# Nanobody substitutions at a helix-and-strand surface of leucyl/phenylalanyl-tRNA--protein transferase

The surface covered by this nanobody (VHH) comprises two helical segments, a short strand and nearby loops of leucyl/phenylalanyl-tRNA--protein transferase from Endozoicomonas. It mixes hydrophobic side chains with charged and polar groups. All structures and binding outcomes described here come from computation, and none from experiment.

Target sequence: MLLNTIHLIVFKVQNFQSLCNIKLSMDIFLHQLNPVKADFPPVSEALEQPNGLLAFAGTLNTPTLLTAYQQGIFPWFNEGEPILWWSPDPRMIIRPESLHISRSMKKELRRHNYQITIDQNFSGVMHQCRVLREHAEGTWITNQMEAAYNQLHREGYAHSVEITDDGELVGGIYGLAMDRMFFGESMFSKKTNASKLAIIYLCRFLAEQGIKILDCQVPNPHLESLGAIRIPRHLFMKYLKRYCRSTESVANWN

Starting nanobody: QVQLVESGGGLVQPGGSLRLSCAASGFSFRYNGMNWVRQPPGKGLEWVSGISPFRGSAVYADSVEGRFTIIRDNDKKMVYLQMTSLKTEDTAVYYCAKDYFDYGYKDPEDLAHEGQGTQVTVSS

Here is the predicted structure of the unmutated complex.
């Protein structure tokens, strides 16, 4: 009964064909989160396959989400499924102060006449990230996630960079800021270079404001081409201890 | 349509003071770096100063540090250059320029300047 529920949860998060092979392997043991205490297990208990799956259930309220991010944990699940919590190994990061932009890239970006703003349309950026990714792998940005992260934005923890062209939202990036950390969640582009401009501008802002690490969460070749690096999860946890000792961002987002 | 309108130039004696103004419109002023560049007679452009959109620091060319102060007013969409202890080598046409990224030491040919500039002449 409980094993059937866990197989169905893993089935909906994973590709159907991948879950079919679970019937031939060992039973998966997954921590059920306490809805009141946010009692996350140590990140060393996360599965290797699928990489980083750590726990299920709990809530998406602000205290639970902030506790999760401070411990190197994030939610990622499909609509209609229980909440799944992840901490992958390796982790991908960008050091904002180390991002280099070639002269030719700056010239190319300047040609577009895009306008840049911060926190002017958080809900629009998040919604576009949801709808544009739905076709590829299903979407982990569910109605529950949208509601939770819009609440984080109203409370001053979640932030966005918007790229507009003649008043139209054509790109953006959003994430959470705590202390000297920024946890990047998703980005989108509807026109050439719009997401590239968004992440580059964000990194320049973060560097000047004293943010030390942009967490990209999972390895991604596109982000590596922009200067992201892979680090062992245990090293990422050391950066959290050093740079995420408070829930209050050092950056001035206003 | 980006517009940058410089004003406040004039004739001044060495050691004097002058305040340049730049009125900006047609772009998200608050979220752009702002710069002053100048073109001395018969010479190319040189970068003078820049100021961060992120409430960061102002930065200055070595030749003007300690004498010039860059200031921005996001509410009025204005950037200023307060110049003191002026020297004859400060004689130039002064332009303001915007950039998404750059508000520190720059190659001045890479900065977009749209206005006609304002003439500063330092002469006895």
């Amino acid at each position: 009964m409980l094993l059937n529920t866990i197989h169905l949860i893993v089935f909906k998060v994973q590709n159907f064909q991948s879950l079919c092979n679970i019937k031939l392997s060992m039973d998966i043991f997954l921590h059920q989160l306490n809805p009141v205490k946010a009692d996350f297990p140590p990140v060393s208990e996360a599965l290797e396959q699928p990489n980083g799956l750590l726990a299920f259930a709990g809530t998406l309220n602000t205290p639970t989400l902030l506790t999760a991010y401070q411990q190197g944990i994030f939610p990622w699940f499909n609509e209609g499924e229980p909440i799944l919590w992840w901490s992958p190994d390796p982790r991908m990061i960008i050091r904002p102060e180390s991002l280099h932009i070639s002269r030719s890239m700056k010239k190319e970006l300047r040609r577009h006449n895009y306008q840049i703003t911060i926190d002017q349309n958080f809900s629009g950026v998040m919604h576009q990230c949801r709808v544009l990714r739905e076709h590829a792998e299903g979407t982990w940005i569910t109605n529950q996630m949208e509601a939770a992260y819009n609440q984080l934005h109203r409370e001053g923890y979640a932030h966005s960079v918007e790229i507009t062209d003649d008043g139209e939202l054509v790109g953006g990036i959003y994430g959470l800021a705590m202390d000297r950390m920024f946890f990047g969640e998703s980005m989108f582009s509807k026109k050439t270079n719009a997401s590239k401009l968004a992440i580059i501008y964000l990194c320049r802002f973060l560097a000047e404001q004293g943010i030390k690490i942009l967490d990209c969460q999972v390895p991604n070749p596109h982000l590596e081409s922009l200067g992201a690096i892979r680090i062992p999860r245990h090293l990422f946890m050391k950066y959290l201890k050093r740079y995420c000792r408070s829930t209050e961002s050092v950056a001035n987002w206003n | 349509q980006v517009q940058l309108v410089e004003s406040g130039g004039g004739l001044v004696q060495p050691g004097g003071s002058l305040r340049l103004s730049c009125a900006a419109s047609g772009f998200s002023f608050r979220y752009n770096g702002m710069n002053w560049v100048r073109q001395p007679p018969g010479k190319g452009l040189e970068w003078v100063s820049g100021i961060s959109p992120f409430r960061g620091s102002a930065v200055y060319a070595d030749s003007v540090e300690g004498r010039f102060t860059i200031i921005r007013d996001n509410d009025k969409k204005m950037v200023y250059l307060q110049m003191t202890s002026l020297k004859t080598e400060d004689t130039a046409v002064y332009y303001c320029a915007k950039d998404y990224f750059d508000y520190g030491y720059k190659d001045p040919e890479d900065l977009a300047h749209e206005g006609q500039g304002t003439q500063v002449t330092v002469s006895s």

Numbering runs sequentially along each chain, without an antibody scheme. Each candidate carries one substitution in the baseline, the best design up to that point.

## Contacts around target Y114, Q115 and E208

The first candidate changes G to T at position 26, in the binder's first binding loop (CDR1), where glycine only grazes target Q115. The predicted consequence is that binding holds about level, and the baseline stays. T26 finds no steady partner, while binder S28 loses its backbone hydrogen bond to target Q115 and binder R55 gains a bond to the backbone of target E208. The added side chain appears to contribute little.

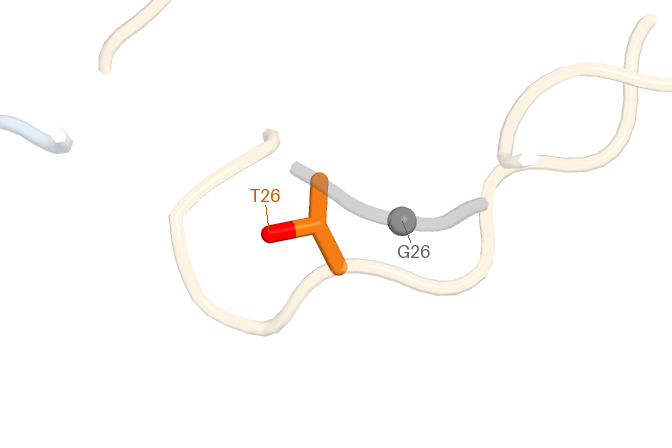
G to T at position 26, with the old side chain gray and the new one orange; target residues, blue in close-ups, are too distant to be drawn here. These views use one predicted model apiece and draw its polar contacts as dashes; the discussion ignores those that don't recur across predictions.

Y to R at position 100, in CDR3, replaces a tyrosine that lies against target Y114, I116 and L197 and hydrogen-bonds to the Y114 backbone. Benchmarked against the baseline, the candidate ranks lower for predicted binding. Its pose cannot be assigned reliably, but a flexible, charged side chain is plausibly a poor replacement for a ring among these hydrophobic neighbors.

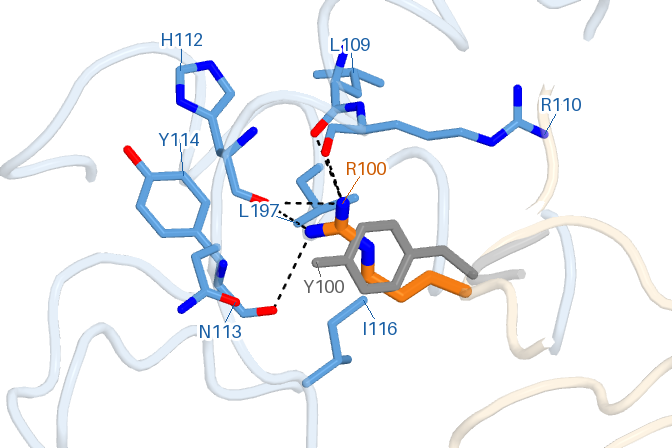
Y to R at position 100, with target residues including Y114, I116 and L197.

S to R at position 52, in CDR2, replaces a serine that hydrogen-bonds to target E208. With this substitution, the binder is expected to rank far below the baseline. No dependable pose emerges. Although arginine could in principle pair with glutamate, it may be too long for a place where serine already reaches.

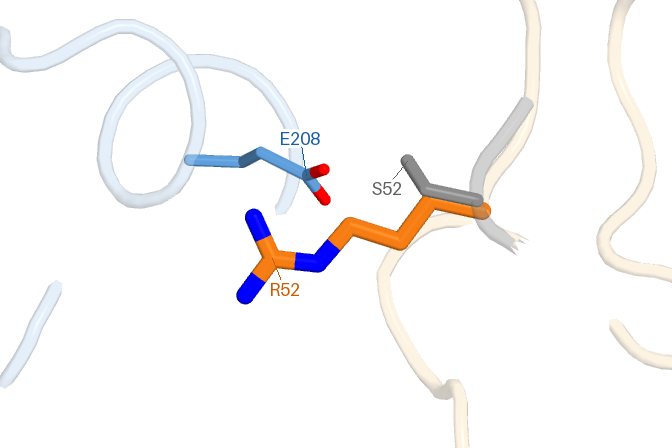
S to R at position 52 beside target E208, with the variant laid onto the earlier design's pose.

S to P at position 28 alters a CDR1 residue that hydrogen-bonds to target Q115 through both backbone and side chain. Relative to the baseline, the substitution strengthens the modelled association and is carried forward. P28 rests against Q115 and T117 on the target strand. This packing, perhaps with a stiffer loop, seems to outweigh the lost hydrogen bonds.

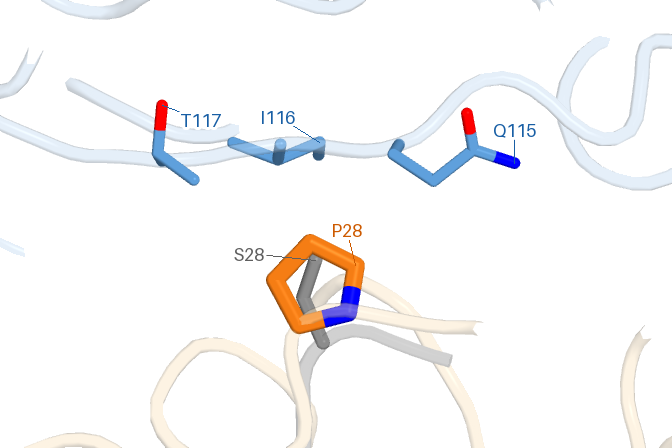
S to P at position 28, with target Q115, I116 and T117.

S to Y at position 52 exchanges the serine bonded to target E208 for a hydroxyl-bearing ring. The binder bearing it underperforms the baseline in the prediction, so serine stays. Y52 leans on target E208 without the hydrogen bond. Together with the arginine result, this suggests that the position needs a short donor.

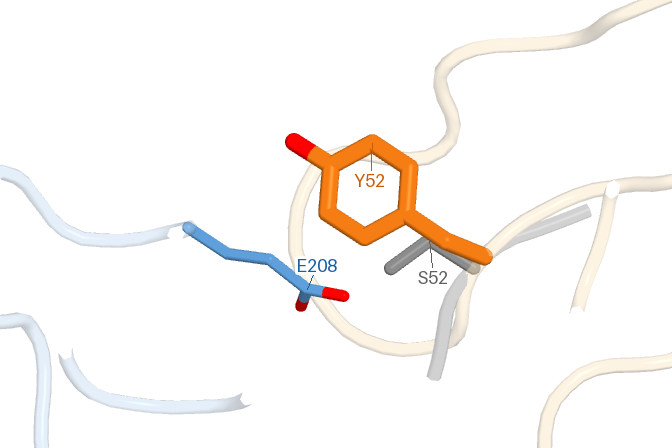
S to Y at position 52, with target E208.

## CDR1 and the target strand

N to Y at position 32 replaces an asparagine that has no stable contact with the target. The computed result reads as a gain for binding, and the candidate becomes the baseline. Y32 hydrogen-bonds to the backbone of target I116, and binder F101 adds contact with target R110. The longer side chain probably spans a gap to the strand that asparagine cannot.

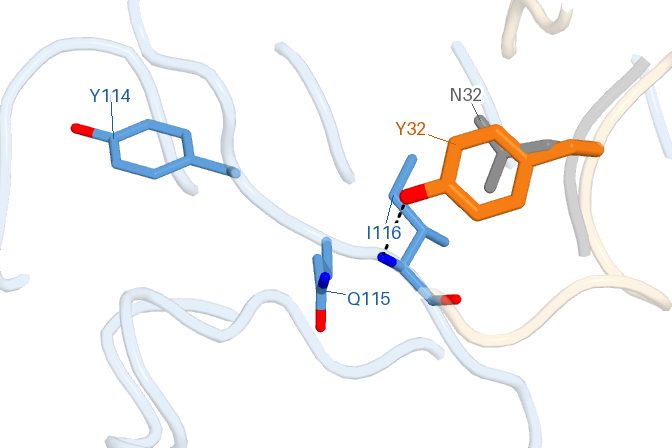
N to Y at position 32, with target Y114, Q115 and I116.

Y to L at position 32 puts an aliphatic side chain in place of the tyrosine bonded to the target I116 backbone. The predicted consequence is much weaker binding, and tyrosine is retained. L32 makes no lasting contact, and the backbone of binder G26 loses a hydrogen bond to target Q115. Leucine, shorter and lacking a polar tip, apparently leaves CDR1 less firmly tied to the strand.

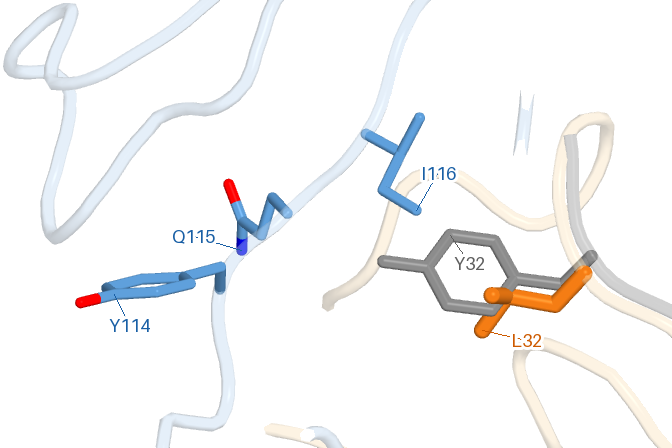
Y to L at position 32, with target Y114, Q115 and I116.

## The target's helical face

F to E at position 54 replaces a CDR2 residue whose ring contacts target Y201, F205 and E208 and whose backbone hydrogen-bonds to target Q209. Compared with the baseline, the candidate ranks far lower for predicted binding. Its placement is too uncertain for contacts to be read. A likely cost is the exchange of aromatic packing for a negative charge near target E208.

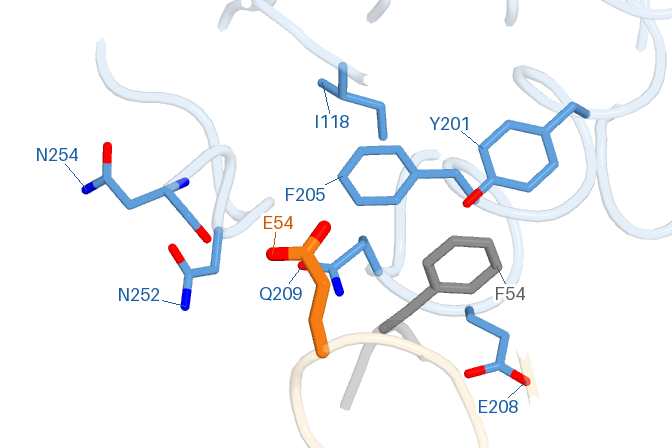
F to E at position 54, laid onto the earlier design's pose, with target residues including Y201, F205 and E208.

F to D at position 101 affects a CDR3 ring that sits among target K106, L109, R110, L197, I200 and R204. With aspartate there, the binder is expected to fall far below the baseline. D101 forms a salt bridge with target R204 but gives up the other contacts, and binder D102 loses its bridge to target R110. The new charge pair seemingly cannot repay the loss of hydrophobic packing.

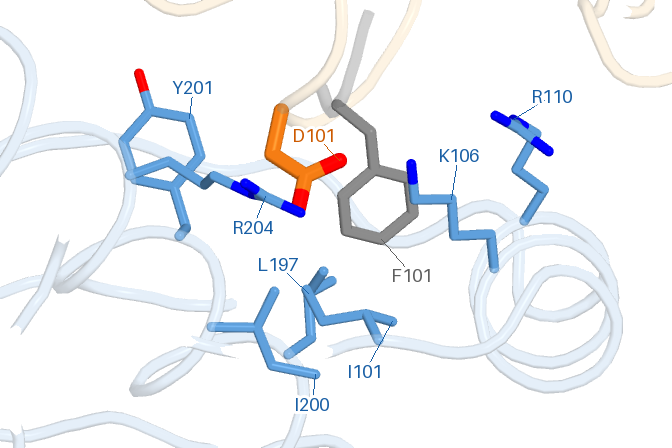
F to D at position 101, with target residues including K106, L197, I200 and R204.

D to G at position 102 removes a side chain that forms salt bridges with target K106, R110 and R204. Relative to the baseline, this greatly strengthens the modelled association, and G102 is carried forward with P28 and Y32. The glycine only brushes target I116 and Y201, but the pose shifts. Binder F54 moves from target Y201 and E208 to I118 and N254, while binder R55 settles against target E208. The benefit probably comes from this rearrangement, which glycine's small size or flexibility may permit.

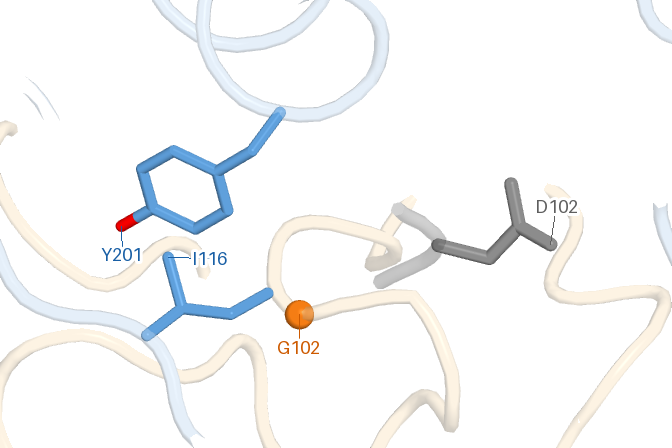
D to G at position 102, with target I116 and Y201 and the old binder laid onto the new pose.

G to V at position 102 adds a branched side chain where glycine lightly meets target I116 and Y201. The binder bearing valine is predicted to underperform the baseline by a wide margin. V102 only skims target R204 and E208, and binder F54 leaves target I118 and N254 to return to Y201 and E208. This reversal suggests that removing the charge is insufficient and that the shifted pose depends on glycine's compactness or backbone freedom.

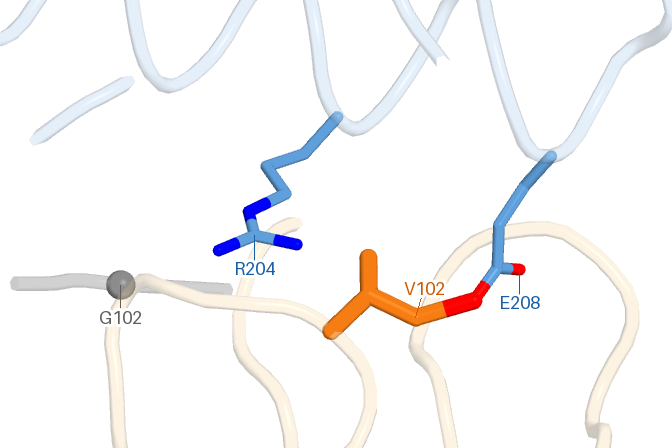
G to V at position 102, with target R204 and E208 and the old binder laid onto the new pose.

## The strand backbone and the region around target E208

Y to F at position 32 keeps the ring but removes the hydroxyl of the tyrosine bonded to the target I116 backbone. The computed result amounts to a large loss for binding, so the baseline stands. F32 contacts target I116 without a hydrogen bond, and binder G26 again loses its bond to target Q115. As both leucine and phenylalanine fall short, the hydroxyl appears to be the decisive group.

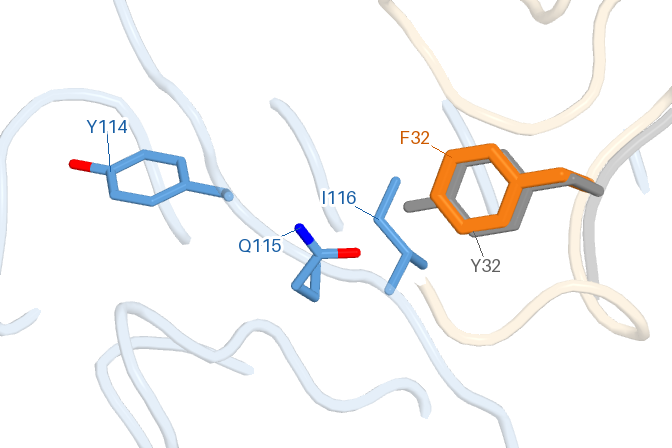
Y to F at position 32, with target Y114, Q115 and I116.

Y to L at position 105 replaces a CDR3 ring that rests on target E208. The predicted effect is weaker binding, and tyrosine stays. L105 has no steady partner. Binder R55 also loses hydrogen bonds to target Q209 and V250, and binder E109 loses its salt bridge to target K106. The ring may therefore help position other parts of the interface.

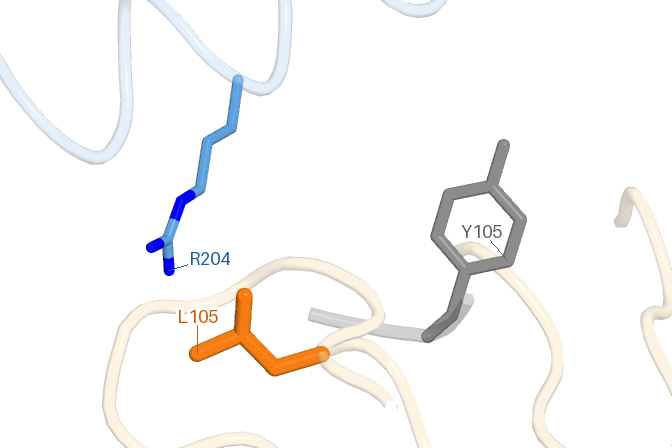
Y to L at position 105, with target R204 and the old binder laid onto the new pose.

R to N at position 55 shortens a CDR2 residue that lies along target E208 and Q209, hydrogen-bonding to the Q209 side chain and the backbones of target Q209 and V250. Benchmarked against the baseline, the candidate ranks far lower for predicted binding and is not retained. N55 bonds only to the backbone of target E208. Binder F54 slips off target I118 and N254, and binder S57 loses its bond to target E208. Arginine's reach and multiple donors probably hold CDR2 in place.

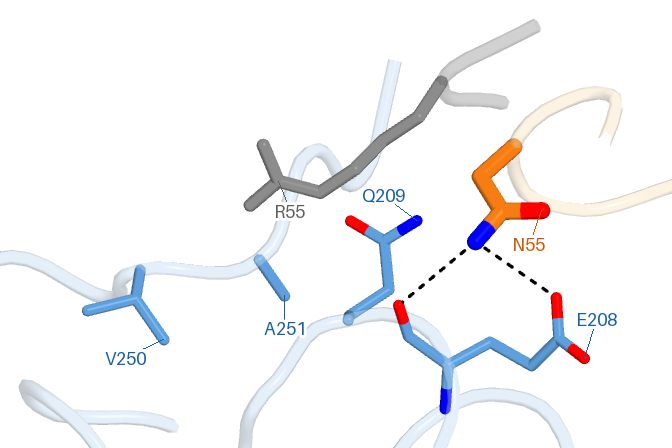
R to N at position 55, with target E208, Q209, V250 and A251.

## The whole interface

The best design combines S to P at position 28, N to Y at position 32 and D to G at position 102. It ranks far above the start for predicted binding, and its interface is modelled with confidence.

Final nanobody: QVQLVESGGGLVQPGGSLRLSCAASGFPFRYYGMNWVRQPPGKGLEWVSGISPFRGSAVYADSVEGRFTIIRDNDKKMVYLQMTSLKTEDTAVYYCAKDYFGYGYKDPEDLAHEGQGTQVTVSS

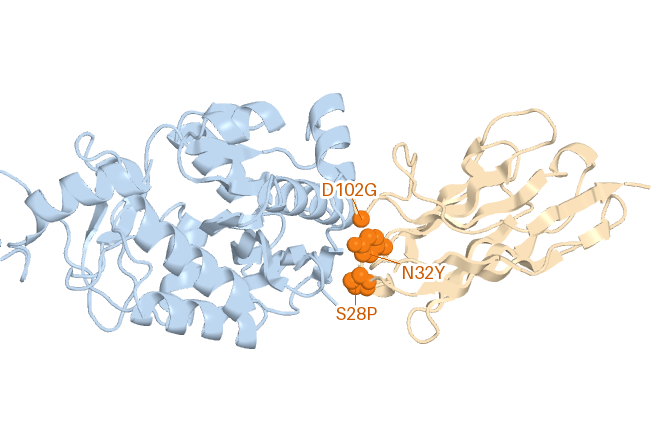
The final complex, with the target pale blue, the binder pale orange and the side chains that differ from the start as orange spheres.

Along the target strand, the predictions favor proline at binder position 28, against target Q115 and T117, and tyrosine at 32, whose hydroxyl can reach the target I116 backbone. Elsewhere they favor aromatic binder residues: F54 against target I118 and F205, F101 against target L109 and L197, and tyrosines at 100 and 105. Near target E208 and Q209, they favor a short hydrogen-bond donor at binder position 52 and a long arginine at 55. At binder position 102 they favor glycine, even at the cost of salt bridges.

The changes predicted to harm binding are charged replacements for the rings at binder positions 54, 100 and 101, bulky residues at 52, aspartate or valine at 102, loss of the hydroxyl at 32, and shorter side chains at 55 and 105.